Interviewer: How does a small protein grip a helical surface where exposed hydrophobic side chains lie among glutamates and arginines? That is the problem posed by this site on a carboxymuconolactone decarboxylase family protein from Corynebacterium.

The target sequence is: MENTPWGFLWPREQLSLQSRSLITVAILAALDRHQELETHIRGARRNGCSFEEIIEAILHSGVYSGMPTAVEGARIAQRIATEEQQVTS

The starting minibinder, 67 residues long, is: SIVLTEEEKEKYKAAYELFSKAPNSSERDVKNGLFLLYRVDNGIFVVLTDDELAAKGQELYDAVFGN

Backbone model:
């Protein structure tokens, strides 16, 4: 199920795209939804979030959801960061 | 060899205390989270195995609390 709510919520100006992305990755990490988390980490990058911001948001969520989920989410973000560095020819 | 200023030690002590209150979190989980926060501060994104992360988490903990 892809792009279903994007046309309604994501263009709204009350939050920046960056803020919406960080909220989304934090929630997905907290819920252990790893496939969706990976997708939205890549989306957060496209929206201009740094890996520092993404990992910080995920670690912050762990204060309330539990550190195991935050650690695993941050490790997913680190793997994606490593992959971006390896996309050089 | 993680070397921290006194200001950095105080910062990571505060982070450790907050992470320690998180639900469902072992000491290992908290130390892992602390080291991942340290990596954010230093811009380091190298992927580690579970055991490597735990070792780094313990190393950071010792640098913060072991003086």
């Amino acid at each position: 199920m892809e792009n279903t709510p994007w046309g309604f919520l994501w263009p709204r100006e009350q939050l920046s795209l960056q803020s919406r992305s960080l909220i989304t990755v934090a929630i997905l990490a907290a819920l252990d939804r790893h496939q969706e988390l990976e997708t939205h980490i890549r989306g957060a990058r496209r929206n201009g979030c740094s890996f520092e911001e993404i990992i910080e948001a995920i670690l912050h969520s762990g204060v309330y959801s539990g550190m195991p989920t935050a650690v695993e989410g941050a490790r997913i973000a680190q793997r994606i960061a490593t992959e971006e560095q390896q996309v050089t020819s | 060899s993680i070397v921290l200023t006194e200001e950095e030690k105080e910062k990571y002590k505060a982070a450790y205390e907050l992470f320690s209150k998180a639900p469902n979190s072992s000491e290992r989980d908290v130390k892992n989270g602390l080291f991942l926060l340290y990596r954010v501060d230093n811009g380091i994104f190298v992927v580690l195995t579970d055991d490597e992360l735990a070792a780094k988490g313990q190393e950071l903990y010792d640098a913060v609390f072991g003086n």

Designer: It has to cover the greasy patches while leaving charged groups with water or a partner. All structures and binding outcomes here are computed, not measured. Each variant makes substitutions in the best binder so far, the incumbent, and is compared with it.

Interviewer: What happens with L36R, L48Y and T49V?

Designer: Predicted binding is greatly reduced, and the binder cannot be placed reliably. Its Leu36, in helix 2, normally lies against target Leu59 and Val71. Burying a charge there is probably costly, though the accompanying loop substitutions may contribute.

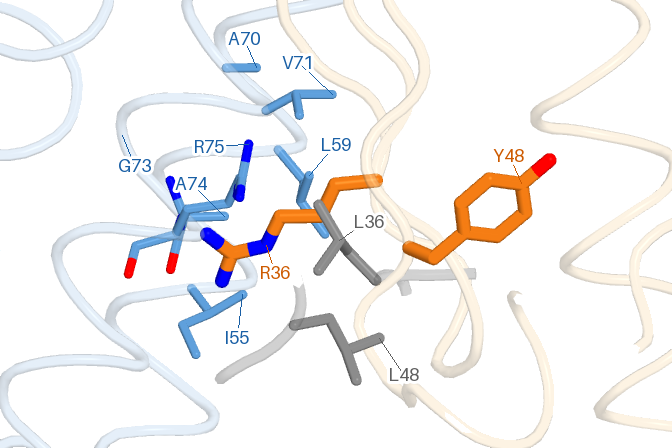
L36R and L48Y are overlaid on the earlier pose near target Leu59, Val71 and Arg75, with old side chains gray, new ones orange and target residues blue. Each close-up shows one of several predicted models, with close polar atoms joined by dashes; a bond that most other predictions lack is treated as absent in the text.

Interviewer: And A22F alone?

Designer: The modelled interaction gets much weaker, with no dependable pose. Binder Ala22, in the loop after helix 1, tucks its methyl group against target Val63 and Met67. Phenylalanine is also hydrophobic, so the likely problem is its size.

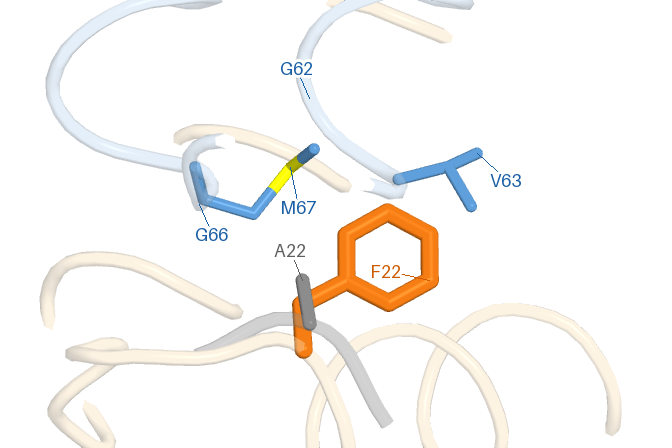
A22F is shown beside target Gly62, Val63, Gly66 and Met67.

Interviewer: How about P23Q, D29L and I44Q?

Designer: That variant comes out far behind in the prediction. Binder Pro23 rests against target Tyr64, Ser65 and Gly66; glutamine trades this for a backbone hydrogen bond with target Met67, while binder Ser25 loses its own bond to that residue. The loop seems to rearrange, but no single substitution can be blamed.

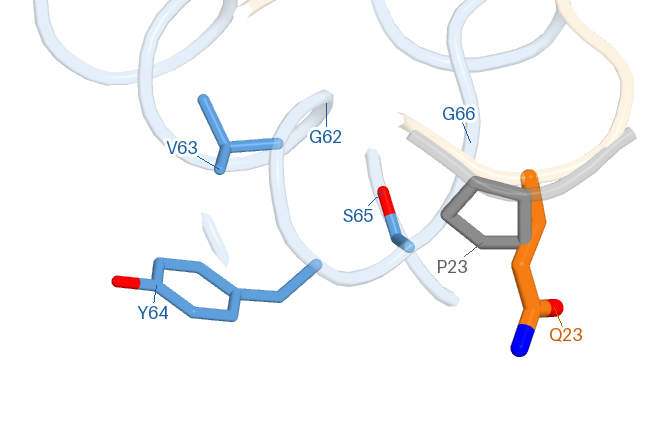
P23Q appears with the target stretch from Gly62 to Gly66.

Interviewer: What do G33I, V40K and V47L do?

Designer: They sharply reduce predicted binding and leave the pose uncertain. In binder helix 2, Gly33 grazes target Leu59, Met67 and Val71, while Val40 meets target Glu52 and Ile55. Isoleucine may push the helix away, although its effect is not isolated.

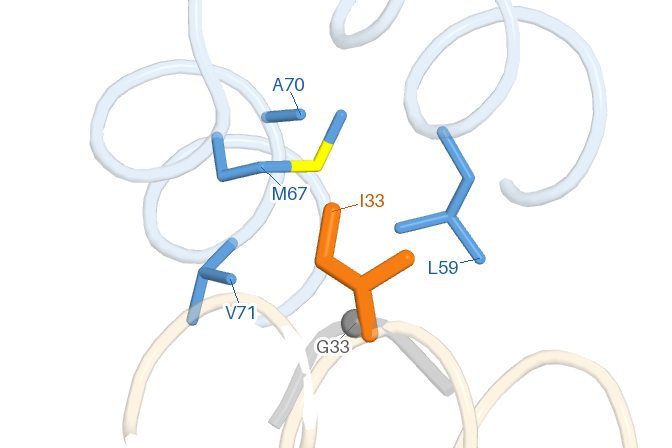
G33I is drawn among target Leu59, Met67, Ala70 and Val71.

Interviewer: What about L37I?

Designer: Predicted binding is reduced. Either side chain reaches from helix 2 to target Leu59, so the contacts do not explain the difference. Isoleucine branches closer to the backbone and may fit less comfortably.

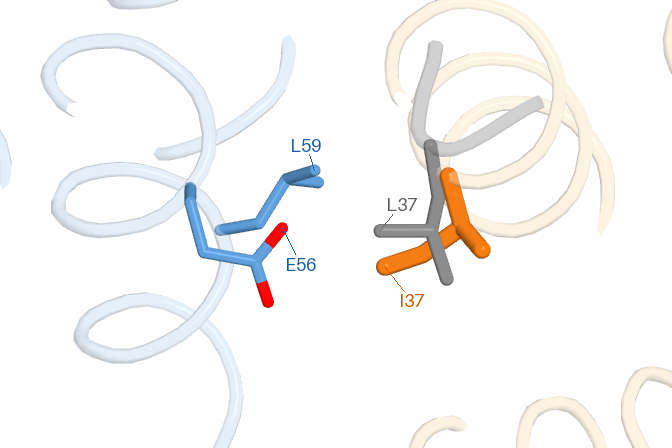
L37I is shown with target Glu56 and Leu59.

Interviewer: Suppose the substitutions are A22S, P23T and V47S.

Designer: The modelled interaction gets weaker. Binder Ser22 adds hydrogen bonds to the target backbone at Gly62, Val63 and Gly66. However, binder Thr23 only skims the surface proline covers, and Ser47 gives up valine's packing against target Gln78 and Arg79. New hydrogen bonds need not repay lost packing, since polar groups must shed water to form them.

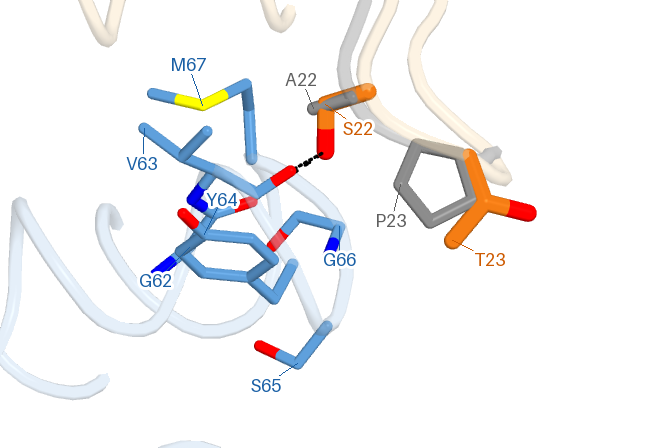
A22S and P23T appear along target Gly62 through Met67.

Interviewer: How does A22G fare?

Designer: It falls behind in the prediction. Without the methyl group, this position loses target Met67 and scarcely reaches Val63. Glycine may also loosen the loop. Taken with the phenylalanine result, this suggests a space suited to alanine.

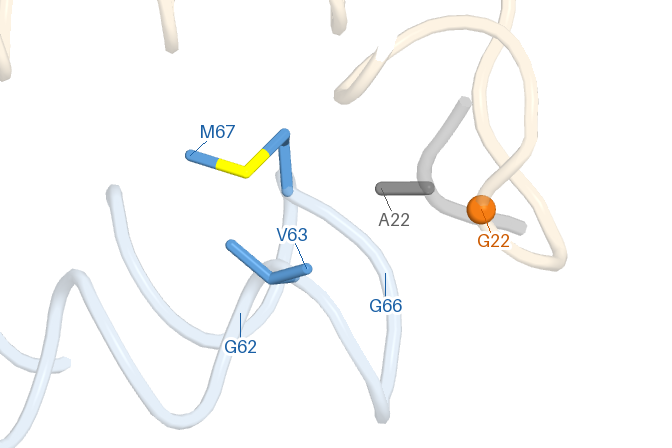
A22G is drawn near target Val63 and Met67.

Interviewer: And P23Q by itself?

Designer: Predicted binding drops. Glutamine hydrogen-bonds to the backbone of target Tyr64 and still lies against Ser65, but lacks proline's broader contact extending to Gly66. The proline ring probably supplies both a matching surface and a stiffer loop. The starting design remains the incumbent.

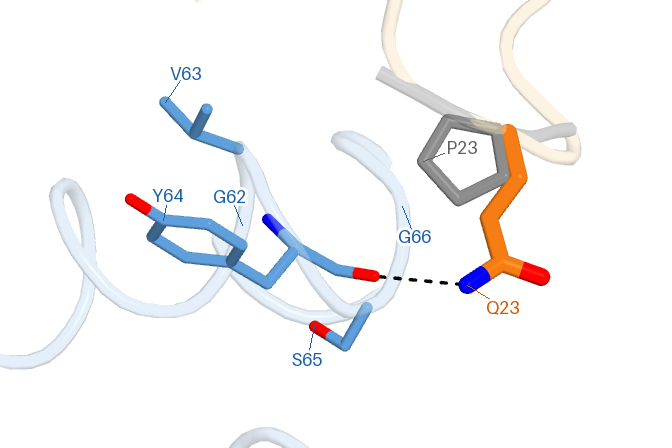
P23Q is shown beside target Tyr64, Ser65 and Gly66.

Interviewer: What comes of R39K, F45G and L48G?

Designer: Predicted binding is improved, and all three carry forward in the new incumbent. Binder Phe45 covers target Phe51, Glu52, Ile55, Gln78 and Ala81; once its ring is gone, neighbouring binder Ile44 takes over Phe51, Glu52 and Ile55. The backbone hydrogen bond from position 45 moves from target Thr82 to Gln78. Binder Gly48 keeps the backbone bond to target Arg75, and Lys39, like the arginine, only brushes target Gln78. The glycines may let the loop settle differently, but the credit belongs to the set.

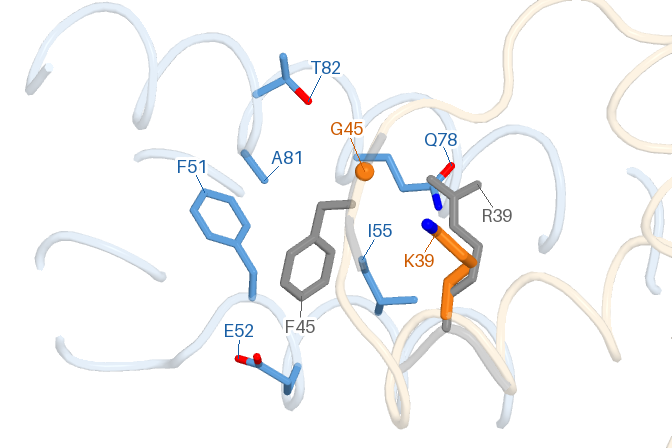
F45G and R39K appear with target Phe51, Glu52, Ile55, Gln78 and Thr82.

Interviewer: On that background, what about P23Q, N24Y and D29V?

Designer: The modelled interaction becomes far weaker. Binder Tyr24 meets target Pro68, and binder Val29 spreads across target Met67, Pro68 and Val71. Yet proline's packing disappears, and target Met67 loses both its contact with binder Ala22 and its hydrogen bond with binder Ser25. Added hydrophobic contact apparently cannot compensate for unseating this loop.

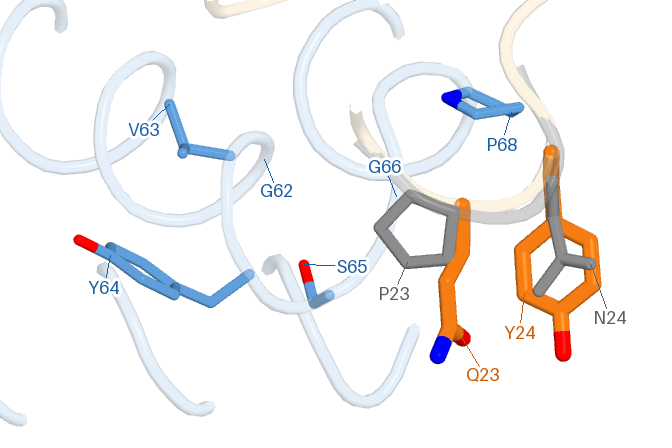
P23Q and N24Y are drawn near target Tyr64, Ser65, Gly66 and Pro68.

Interviewer: How does L18Q fare?

Designer: It comes out ahead in the prediction and joins the incumbent. This helix 1 position leans against target Val63 before and after, so the contacts offer no clear explanation. Glutamine may preserve the contact through its methylene groups while presenting a polar tip to water.

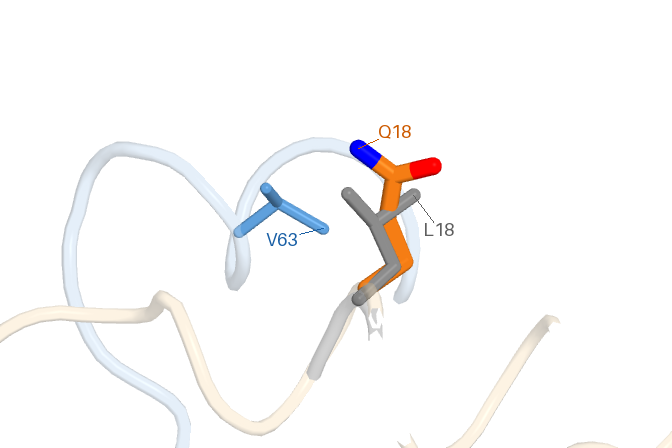
L18Q is shown next to target Val63.

Interviewer: What does D29F do?

Designer: It reduces predicted binding. Binder Asp29, in helix 2, sits against target Pro68, and phenylalanine does the same without finding another partner. The ring may simply leave more hydrophobic surface exposed.

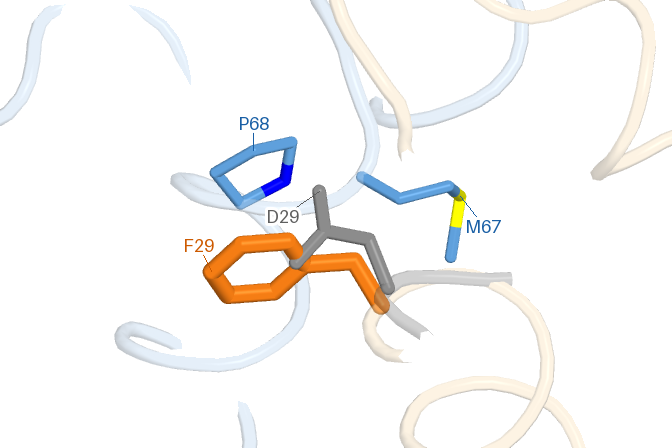
D29F appears beside target Met67 and Pro68.

Interviewer: And D29R with V47I and D50L?

Designer: Predicted binding falls steeply, and no trustworthy pose emerges. In the incumbent, Asp50 of helix 3 forms a salt bridge with target Arg75, despite the like charge of target Glu72 nearby. Leucine cannot make that bridge, and arginine may fit poorly beside target Pro68, but these effects cannot be separated.

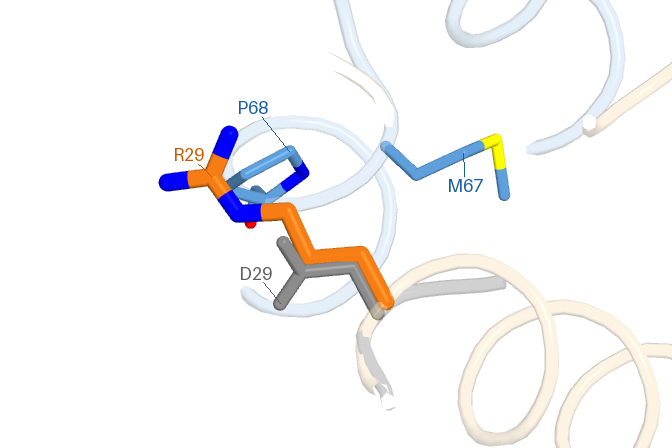
D29R is overlaid on the earlier pose near target Met67 and Pro68.

Interviewer: What about G33R, V46W and T49D?

Designer: This variant lands far behind in the prediction, with its placement unresolved. Arginine needs room where binder Gly33 faces target Leu59, Met67 and Val71, and tryptophan enlarges a loop residue that lies against target Gln78. Crowding at either site is plausible.

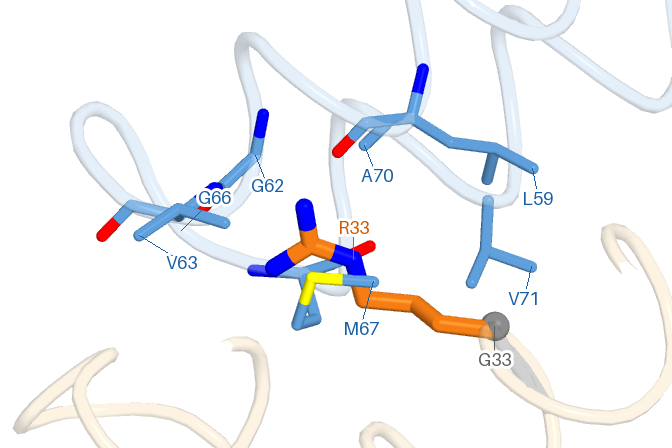
G33R is overlaid on the earlier pose among target Leu59, Val63, Met67 and Val71.

Interviewer: How do N24L, I44L and V47S compare?

Designer: The modelled interaction is much weaker. Binder Leu44 retains target Phe51, Glu52 and Ile55 but loses Gln78, which also loses its hydrogen bond with binder Gly45. Binder Ser47 makes no lasting contact, and Leu24 remains peripheral. The loop's hold around target Gln78 therefore seems to matter.

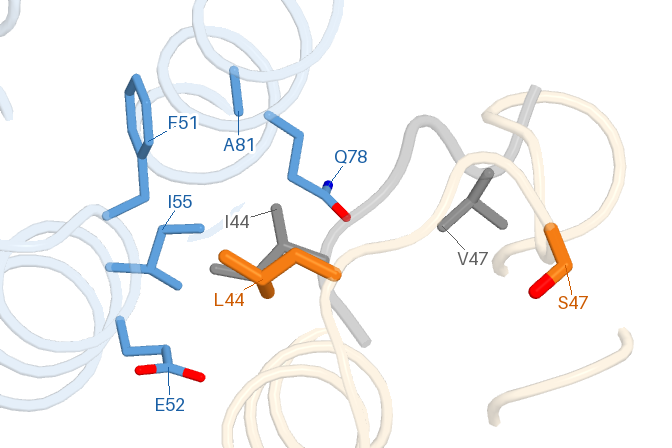
I44L and V47S are shown with target Phe51, Glu52, Ile55 and Gln78.

Interviewer: What happens with G33A, D41N and I44V?

Designer: There is a large reduction in predicted binding. The shorter binder Val44 meets target Ala81 instead of the patch isoleucine covers. Binder Ala33 makes only glancing contact, as glycine does, and position 41 stays off the target. The lost patch is a likely cause, though an effect of alanine cannot be excluded.

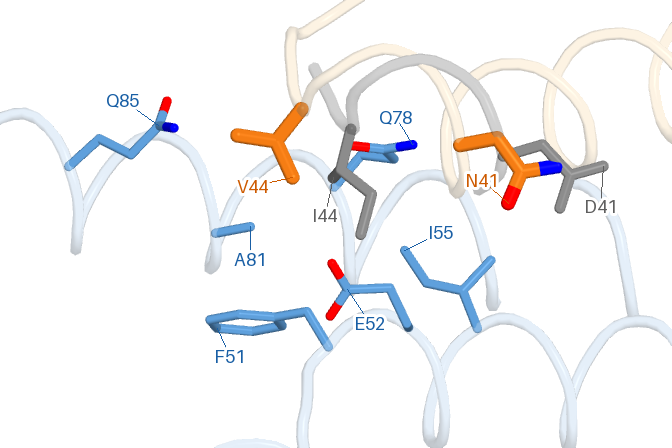
I44V and D41N appear with target Phe51, Ile55, Gln78 and Ala81.

Interviewer: And P23T, V47T and L53S?

Designer: They leave the modelled interaction far weaker. Binder Thr23 keeps close contact only with target Ser65, Thr47 remains marginal, and Ser53 loses leucine's contact with target Arg75. Binder Val40 also parts from target Glu52 and Ile55, suggesting a loosening across the interface.

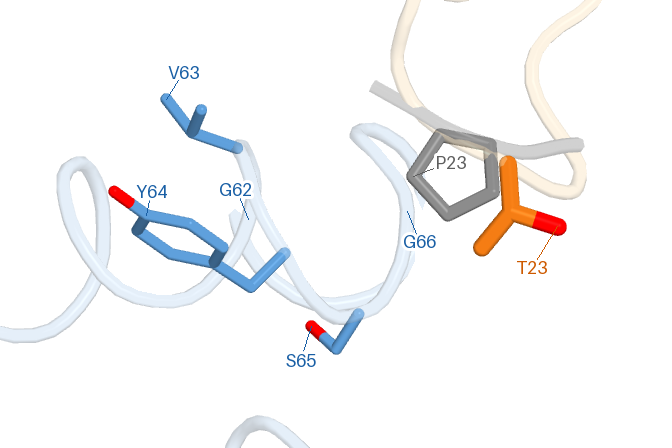
P23T is drawn alongside target Gly62 through Gly66.

Interviewer: Which design ranks highest overall?

Designer: The one carrying L18Q, R39K, F45G and L48G. Its predicted binding is greatly improved over the start, and its interface is modelled with confidence.

Its sequence is: SIVLTEEEKEKYKAAYEQFSKAPNSSERDVKNGLFLLYKVDNGIGVVGTDDELAAKGQELYDAVFGN

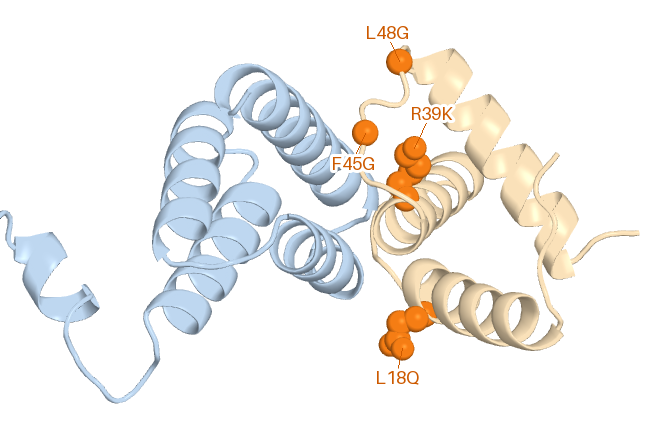
The whole final complex shows the target in pale blue and the binder in pale orange, with side chains that differ from the start as orange spheres.

Interviewer: So what does this target want from a binder?

Designer: The predictions favor a hydrophobic centre, with binder Phe19, Leu36 and Leu37 together covering target Leu59, Val63, Met67 and Val71. Beside it, they favor a closely fitted binder loop: small Ala22, rigid Pro23, and Ser25 bonded to the target backbone. Glutamine is preferred to leucine at binder position 18, leucine to isoleucine at 37, and aspartate to phenylalanine at 29.

The remaining preferences are less certain because they rest on grouped substitutions. Binder Val40 and Ile44 cover the area around target Ile55, glycines at 45 and 48 make backbone hydrogen bonds, and binder Asp50 and Leu53 give target Arg75 an opposite charge and a nonpolar neighbour. The predictions argue against enlarging binder Gly33, putting charge at 36, shortening Ile44, or giving up a snug loop for extra hydrogen bonds or hydrophobic bulk.